The binder, an antibody Fv, covers a mostly helical surface of a bacterial YCII-related domain-containing protein, where hydrophobic side chains lie among polar and acidic ones.

Target: MILYSAYFKTVNKALDEEIRQAHLDYIYKLMDDGVIVAKGPFTDHSGGLIIYKASDFEEASGYVMQDPVCLHGSRTVEIKEWKSSLEV

Starting binder: VH: DVQLQESGPSLVKPSQTLSLTCSVTGDSVSSGVWSWIRKFPGNRLEYMGYVQPFGFTGYNPSLKSRISITRDTSKNQYYLDLNSVTTEDTATYYCANYGGDYWGQGTLVTVSA VL: DIVLTQSPATLSVTPGNSVSLSCRASQSVSRVLHWYQQKSHESPRLLIKFASTLESGIPSRFSGSGSGTDFTLSINSVETEDFGMYFCQQSYKPLQTFGGGTKLEIK

The predicted pose of the binder on its target:
Amino acid sequence: MILYSAYFKTVNKALDEEIRQAHLDYIYKLMDDGVIVAKGPFTDHSGGLIIYKASDFEEASGYVMQDPVCLHGSRTVEIKEWKSSLEV
Amino acid sequence: DVQLQESGPSLVKPSQTLSLTCSVTGDSVSSGVWSWIRKFPGNRLEYMGYVQPFGFTGYNPSLKSRISITRDTSKNQYYLDLNSVTTEDTATYYCANYGGDYWGQGTLVTVSA
Amino acid sequence: DIVLTQSPATLSVTPGNSVSLSCRASQSVSRVLHWYQQKSHESPRLLIKFASTLESGIPSRFSGSGSGTDFTLSINSVETEDFGMYFCQQSYKPLQTFGGGTKLEIK
């Protein structure tokens, strides 16, 4: 199925820590809504990956860019449409 | 240094659209998150909404059917349109970045017949 | 919406004395709470970011504390230039909200 990957890189560590709980609340809300299907930090602590279920790239981008880490600018993000072997 | 400046009419009639411009210097409108805030008589501040780098917006629910925030990256400007105004929309309007580090000077808009 | 309640509404103080201004949130905002000063005919000026981080150029007599729902702005030895309005603001949720303000005035 078509899913959307968001590849996050932390660019301001201190700011990212200040808004960590706001980010987690946003993420868990989207998981409860069935929008986020997988998430996790990279083991090198450089950022993380989140996988979104959306009807198109614009909807996925809306979910990604309203994350507190994007609004406050603590992370940069790269979003890609992903033709996945997963069915969720 | 980043500077923001509001421009637009100081008087708008009820039922019309209030349209304001924020001119940004020292930073790019295309790379930031930019806000509109207003201050009512009596010193109450209201956050109106924001626009993001990809053009996504977030609006105050009390304004959601009437508000539009847009941008023109070639002019390095972003805009507020508030439809169907009433005298209750009389306020000083500010543009600011999302983080609140930079504010315009503010522009008083009076809504009056 | 996250409601921020500031108290007192008006605070009268003699210059040289210290004051504390309160901001309470209707739900937790963690440390994502900021303080602004607004003097007559001026734009809001950011004083404190993230509950306790003093902005560059702000005098050290200003300080902030708190987390969750209860926050305090303190002004040690108030100066005549400090009179005006003070607002708290949260950006924990994307739609920011402001408190109703505290007017600091000369006693």

All structures and binding effects here are computed, not measured. HC and LC mark the binder's heavy and light chains, each numbered sequentially rather than by an antibody scheme. Each variant is compared with the parent sequence, the best design up to that point.

## HC Y50F/Y98K

HC Tyr50 packs on target Leu71, and HC Tyr98 on Leu71 and His72. Might this variant be expected to bind more poorly?

Result: Yes, much poorer binding is expected. No reliable pose emerges. Lysine may be a poor substitute for a ring beside leucine, though the lost Tyr50 hydroxyl could also matter.

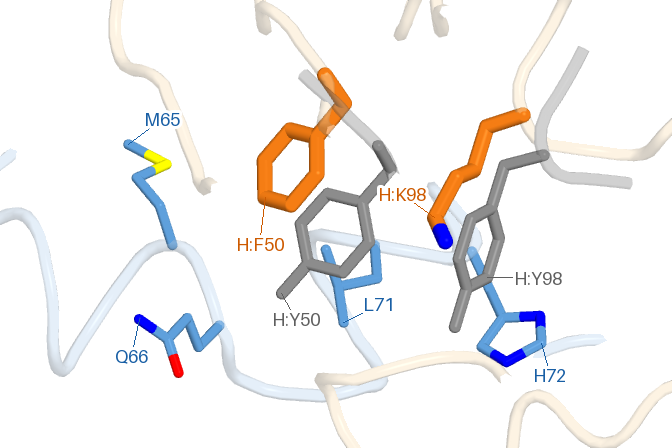
HC Y50F/Y98K near target Leu71 and His72, with old side chains gray, new ones orange and target residues blue. The close-ups each come from a single predicted structure, whose polar contacts are dashed; some don't hold up in repeat predictions, and the text doesn't count them.

## HC F56Y/LC Y92I

HC Phe56 lies against target Glu58, Ser61, Gly62 and Met65. LC Tyr92 packs on target Gln21, Ala22 and Asp25, hydrogen-bonding to Asp25 and the Gln21 backbone. Does this pair weaken or strengthen predicted binding?

Result: It weakens it. Tyr56 keeps Ser61 and Met65, while Ile92 reaches only Ala22. Isoleucine's inability to replace the hydrogen bonds is a likely cost.

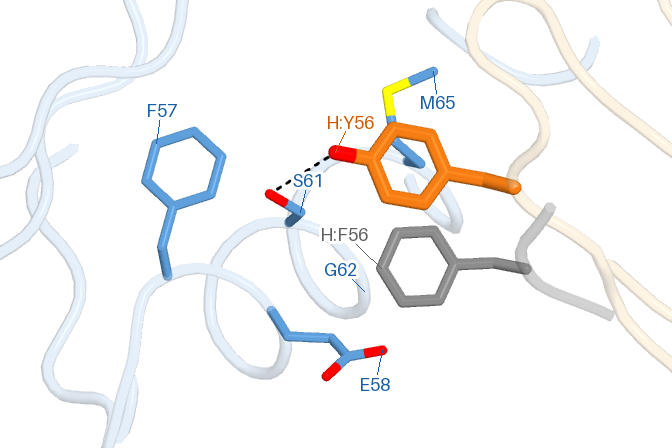
HC F56Y beside target Glu58, Ser61, Gly62 and Met65.

## LC S30D/T53E

LC Ser30 grazes target Glu18 and Gln21, and LC Thr53 grazes Glu18. What consequence do these edits have for modelled binding?

Result: It becomes far weaker, with no dependable pose. Both edits put negative charge near Glu18, so repulsion is plausible.

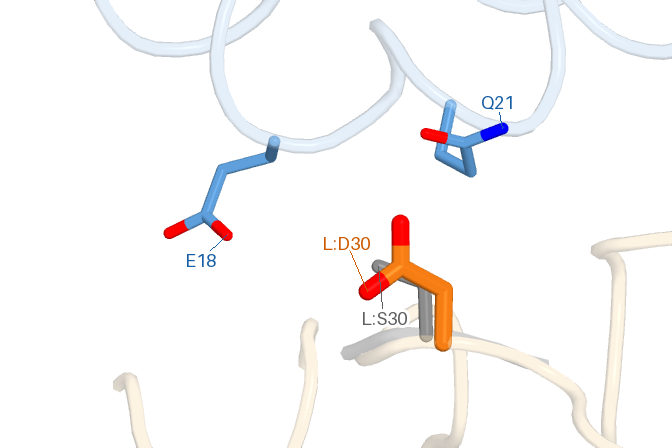
LC S30D, laid onto the parent's pose, near target Glu18 and Gln21.

## LC F50N/T53Q

LC Phe50 rests on target Leu15, Glu18 and Ile19, while LC Thr53 only brushes Glu18. Will these edits let the binder engage more strongly in the model?

Result: No, far less strongly, and its placement is uncertain. Small, polar asparagine probably cannot cover Leu15 and Ile19 as a ring does.

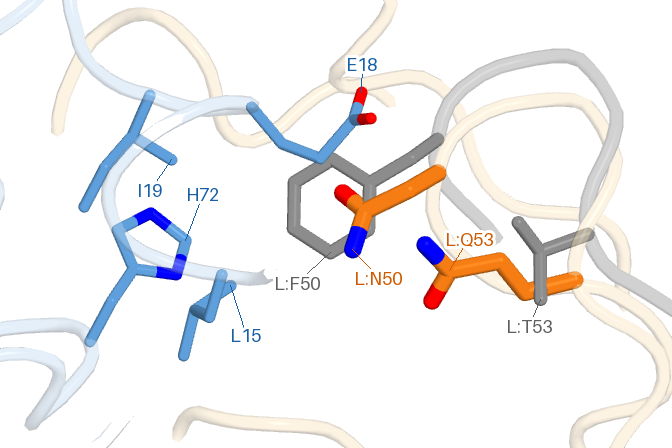
LC F50N/T53Q near target Leu15, Glu18, Ile19 and His72.

## HC Y50F/LC Y92D

HC Tyr50 contacts target Leu71, and LC Tyr92 spans target Gln21, Ala22 and Asp25. Might this variant be expected to bind more poorly?

Result: Yes, much poorer binding is expected, and no convincing pose is found. Aspartate would remove the ring and bring a like charge toward Asp25, although Y50F may share the blame.

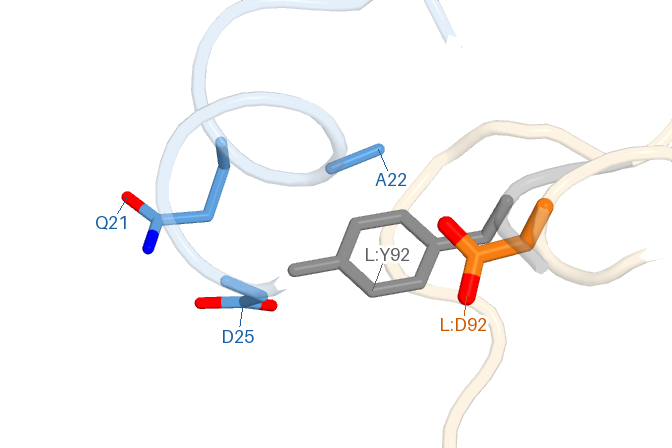
LC Y92D beside target Gln21, Ala22 and Asp25.

## HC S30A/T57L

HC Ser30 has no consistent target contact, and HC Thr57 just skims target Gln66. Do these edits weaken or strengthen predicted binding?

Result: They strengthen it, and this variant becomes the parent sequence. Ala30 remains off the target, Leu57 still skims Gln66, and HC Phe54 loses its packing on target Met65. The contacts do not explain the gain.

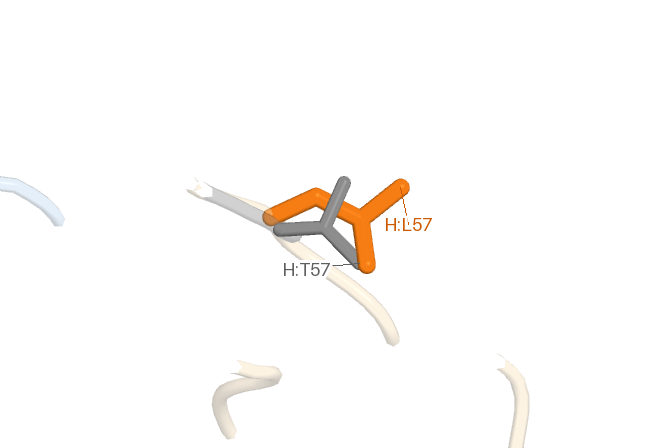
HC T57L, with no target residue close enough to draw.

## HC Y50F/LC F50N

HC Tyr50 meets target Leu71, and LC Phe50 covers target Leu15, Glu18 and Ile19. What consequence does this pairing have for computed binding?

Result: It becomes far weaker, without a trustworthy pose. Uncovering the hydrophobic patch is a plausible cause, but both edits have appeared only in unfavorable pairs, so their effects cannot be separated.

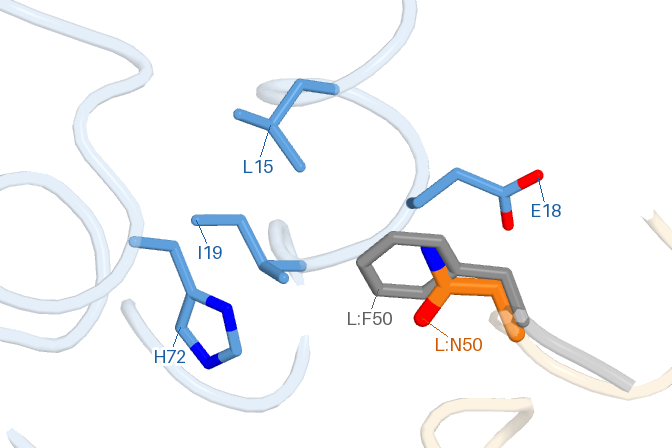
LC F50N, laid onto the parent's pose, near target Leu15, Glu18 and Ile19.

## HC Q52F/Y98F

HC Gln52 hydrogen-bonds to the backbone of target Met65 and packs on Met65 and Leu71. HC Tyr98 contacts target Leu71 and His72. Will these edits let the binder engage more strongly in the model?

Result: No, far less strongly, with no settled pose. Phenylalanine cannot make Gln52's hydrogen bond, and Tyr98's hydroxyl may also be missed.

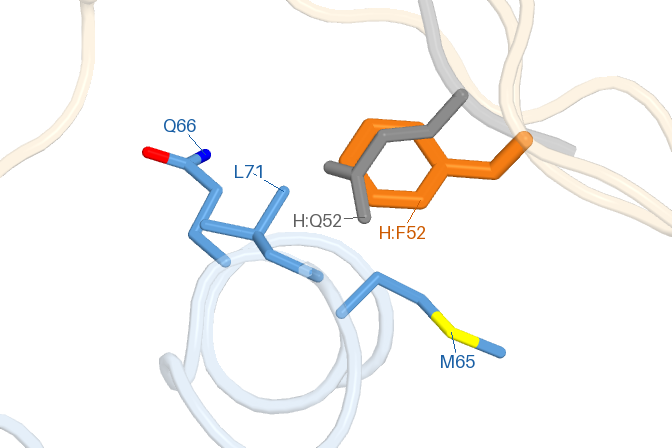
HC Q52F near target Met65, Gln66 and Leu71.

## HC Q52S/LC P94T

HC Gln52 holds the backbone of target Met65, and both it and LC Pro94 touch target Leu71. Might this variant be expected to bind more poorly?

Result: Yes, much poorer binding is expected, and the pose is unresolved. Serine may be too short to bond as glutamine does, and branched threonine may fit badly at LC 94.

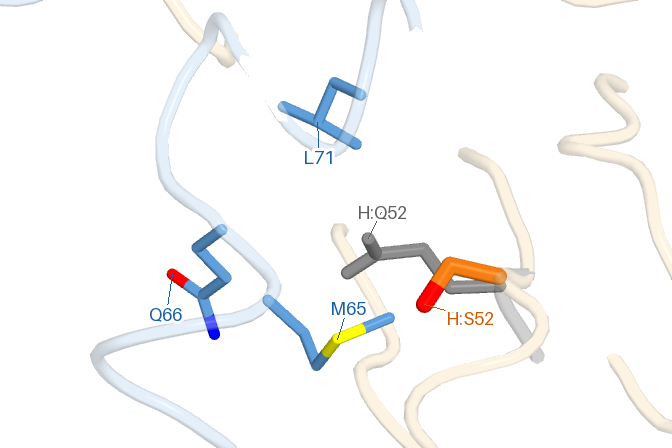
HC Q52S, laid onto the parent's pose, near target Met65, Gln66 and Leu71.

## LC S30R/Y92K

LC Ser30 lightly touches target Glu18 and Gln21, while LC Tyr92 packs on Gln21, Ala22 and Asp25 and bonds to the Gln21 backbone. Do these edits weaken or strengthen predicted binding?

Result: They weaken it greatly, and the binder adopts a different pose. Arg30 bonds to the backbone of target Asp33 and packs on Val35, while Lys92 forms a salt bridge with target Glu59. These contacts apparently cannot make up for the original fit.

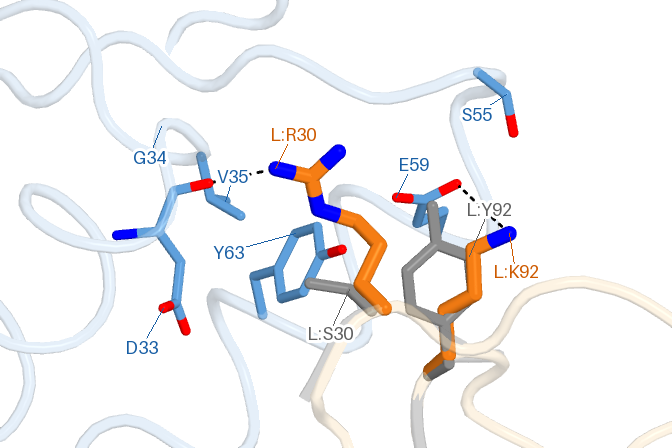
LC S30R/Y92K near target Asp33, Val35 and Glu59, with the parent laid onto the variant's pose.

## HC P53V/LC S91D

HC Pro53 packs on target Met65, and LC Ser91 makes a backbone hydrogen bond with target His72. What consequence do these edits have for modelled binding?

Result: It becomes weaker. Val53 and Asp91 preserve those contacts, but LC Pro94 loses its packing on target Leu71. The cause is unclear, though partly burying aspartate's charge could be costly.

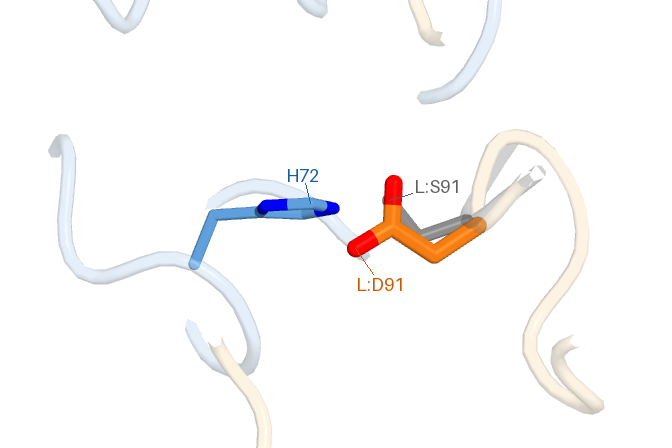
LC S91D beside target His72.

## HC F56N/LC P94A

HC Phe56 lies on target Ser61, Gly62 and Met65, and LC Pro94 on target Leu71. Will these edits let the binder engage more strongly in the model?

Result: Yes, more strongly, making this the parent sequence. Asn56 hydrogen-bonds to Ser61 and still packs on Met65, while Ala94 only grazes target Gln66 and Leu71. A compact polar group may suit Ser61 better than a ring, but neither edit is tested alone.

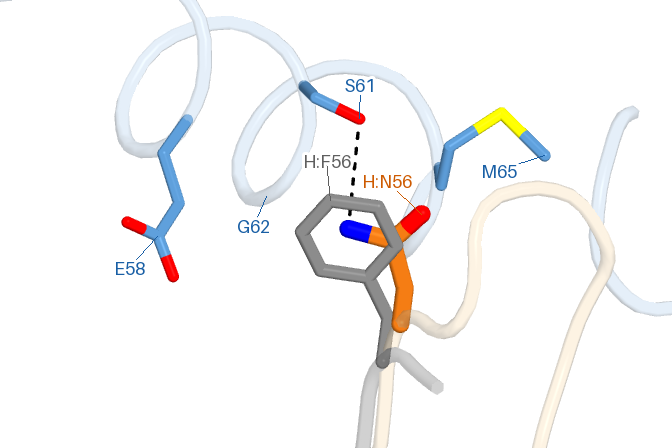
HC F56N beside target Glu58, Ser61, Gly62 and Met65.

## HC F54L/Y98K

HC Phe54 is back against target Met65 in this parent, and HC Tyr98 packs on target Leu71 and His72. Might this variant be expected to bind more poorly?

Result: Yes, much poorer binding is expected. Leu54 keeps Met65, but Lys98 hardly reaches Leu71. LC Ala94 gains packing on Leu71, while HC Val33 and Gln52 lose theirs and LC Val32 leaves target Ile19. This suggests that Tyr98 helps seat both chains.

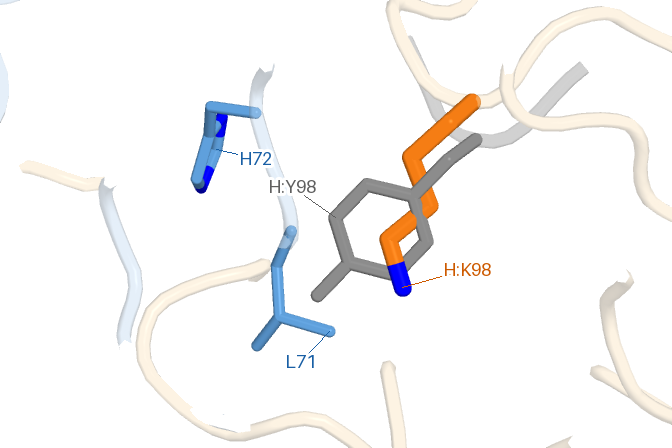
HC Y98K near target Leu71 and His72.

## HC P53Q/LC L95I

HC Pro53 now only brushes target Met65, and LC Leu95 has no lasting target contact. Do these edits weaken or strengthen predicted binding?

Result: They strengthen it, and both pass into the parent sequence. Gln53 packs on Met65, while Ile95 stays off the target. LC Phe50 gains target His72, though HC Gln52 stops packing on target Leu71 and LC Tyr92 on target Gln21. Glutamine's reach may help, but Ile95 could act indirectly.

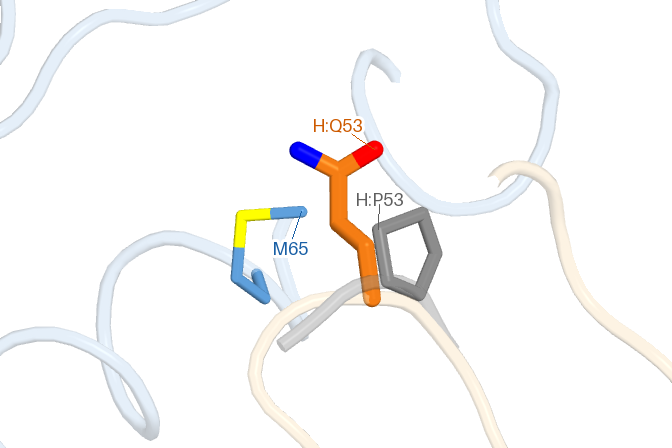
HC P53Q beside target Met65.

## LC Y92T/A94T

LC Tyr92 packs on target Ala22 and Asp25 and hydrogen-bonds to Asp25, while LC Ala94 skims target Gln66 and Leu71. What consequence do these edits have for computed binding?

Result: It becomes far weaker. Thr94 packs on Gln66 and Leu71, but Thr92 makes only glancing contact with target Ala22 and Pro68. Losing tyrosine's ring and hydrogen bond probably outweighs the added packing.

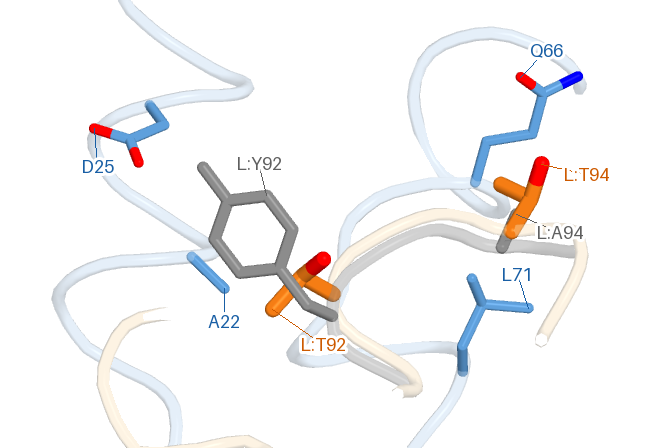
LC Y92T/A94T near target Ala22, Asp25, Gln66 and Leu71.

## What this target wants

The best design carries HC S30A/P53Q/F56N/T57L and LC P94A/L95I. It has a confidently modelled interface and is predicted to bind far better than the start.

Final binder: VH: DVQLQESGPSLVKPSQTLSLTCSVTGDSVASGVWSWIRKFPGNRLEYMGYVQQFGNLGYNPSLKSRISITRDTSKNQYYLDLNSVTTEDTATYYCANYGGDYWGQGTLVTVSA VL: DIVLTQSPATLSVTPGNSVSLSCRASQSVSRVLHWYQQKSHESPRLLIKFASTLESGIPSRFSGSGSGTDFTLSINSVETEDFGMYFCQQSYKAIQTFGGGTKLEIK

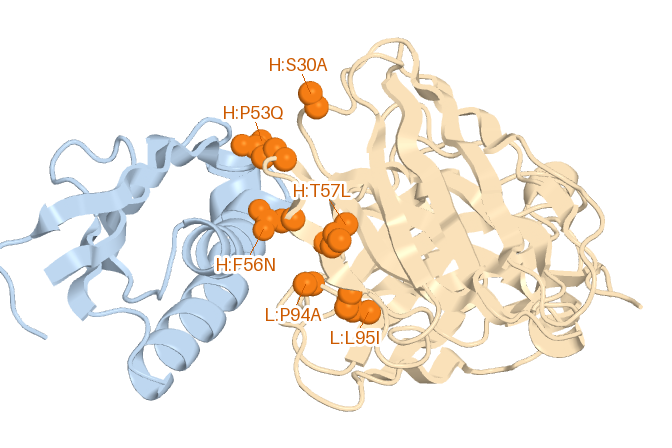
The final complex, with the target pale blue, the binder pale orange and changed side chains as orange spheres.

The predictions favor aromatic cover for the target's hydrophobic patches: HC Tyr50 and Tyr98, alongside HC Val33, on Leu71; LC Phe50, with LC Val32, around Leu15 and Ile19; and HC Phe54 on Met65 and Ile79. LC Tyr92 supplies a ring for target Ala22 and a hydrogen bond for Asp25.

They also favor well-placed polar groups: HC Gln52 at the backbone of target Met65, LC Ser91 at target His72, and positively charged LC Arg31 at target Glu18. Amides at HC 53 and 56 suit the area around Met65, although Asn56's bond to Ser61 does not persist in the final model. Small alanine is accepted at LC 94.

The predictions argue against acidic side chains near target Glu18 or Asp25, and against replacing HC Tyr50, Gln52 or Tyr98, or LC Phe50 or Tyr92. Because every edit comes in a pair, these preferences for individual positions remain inferences.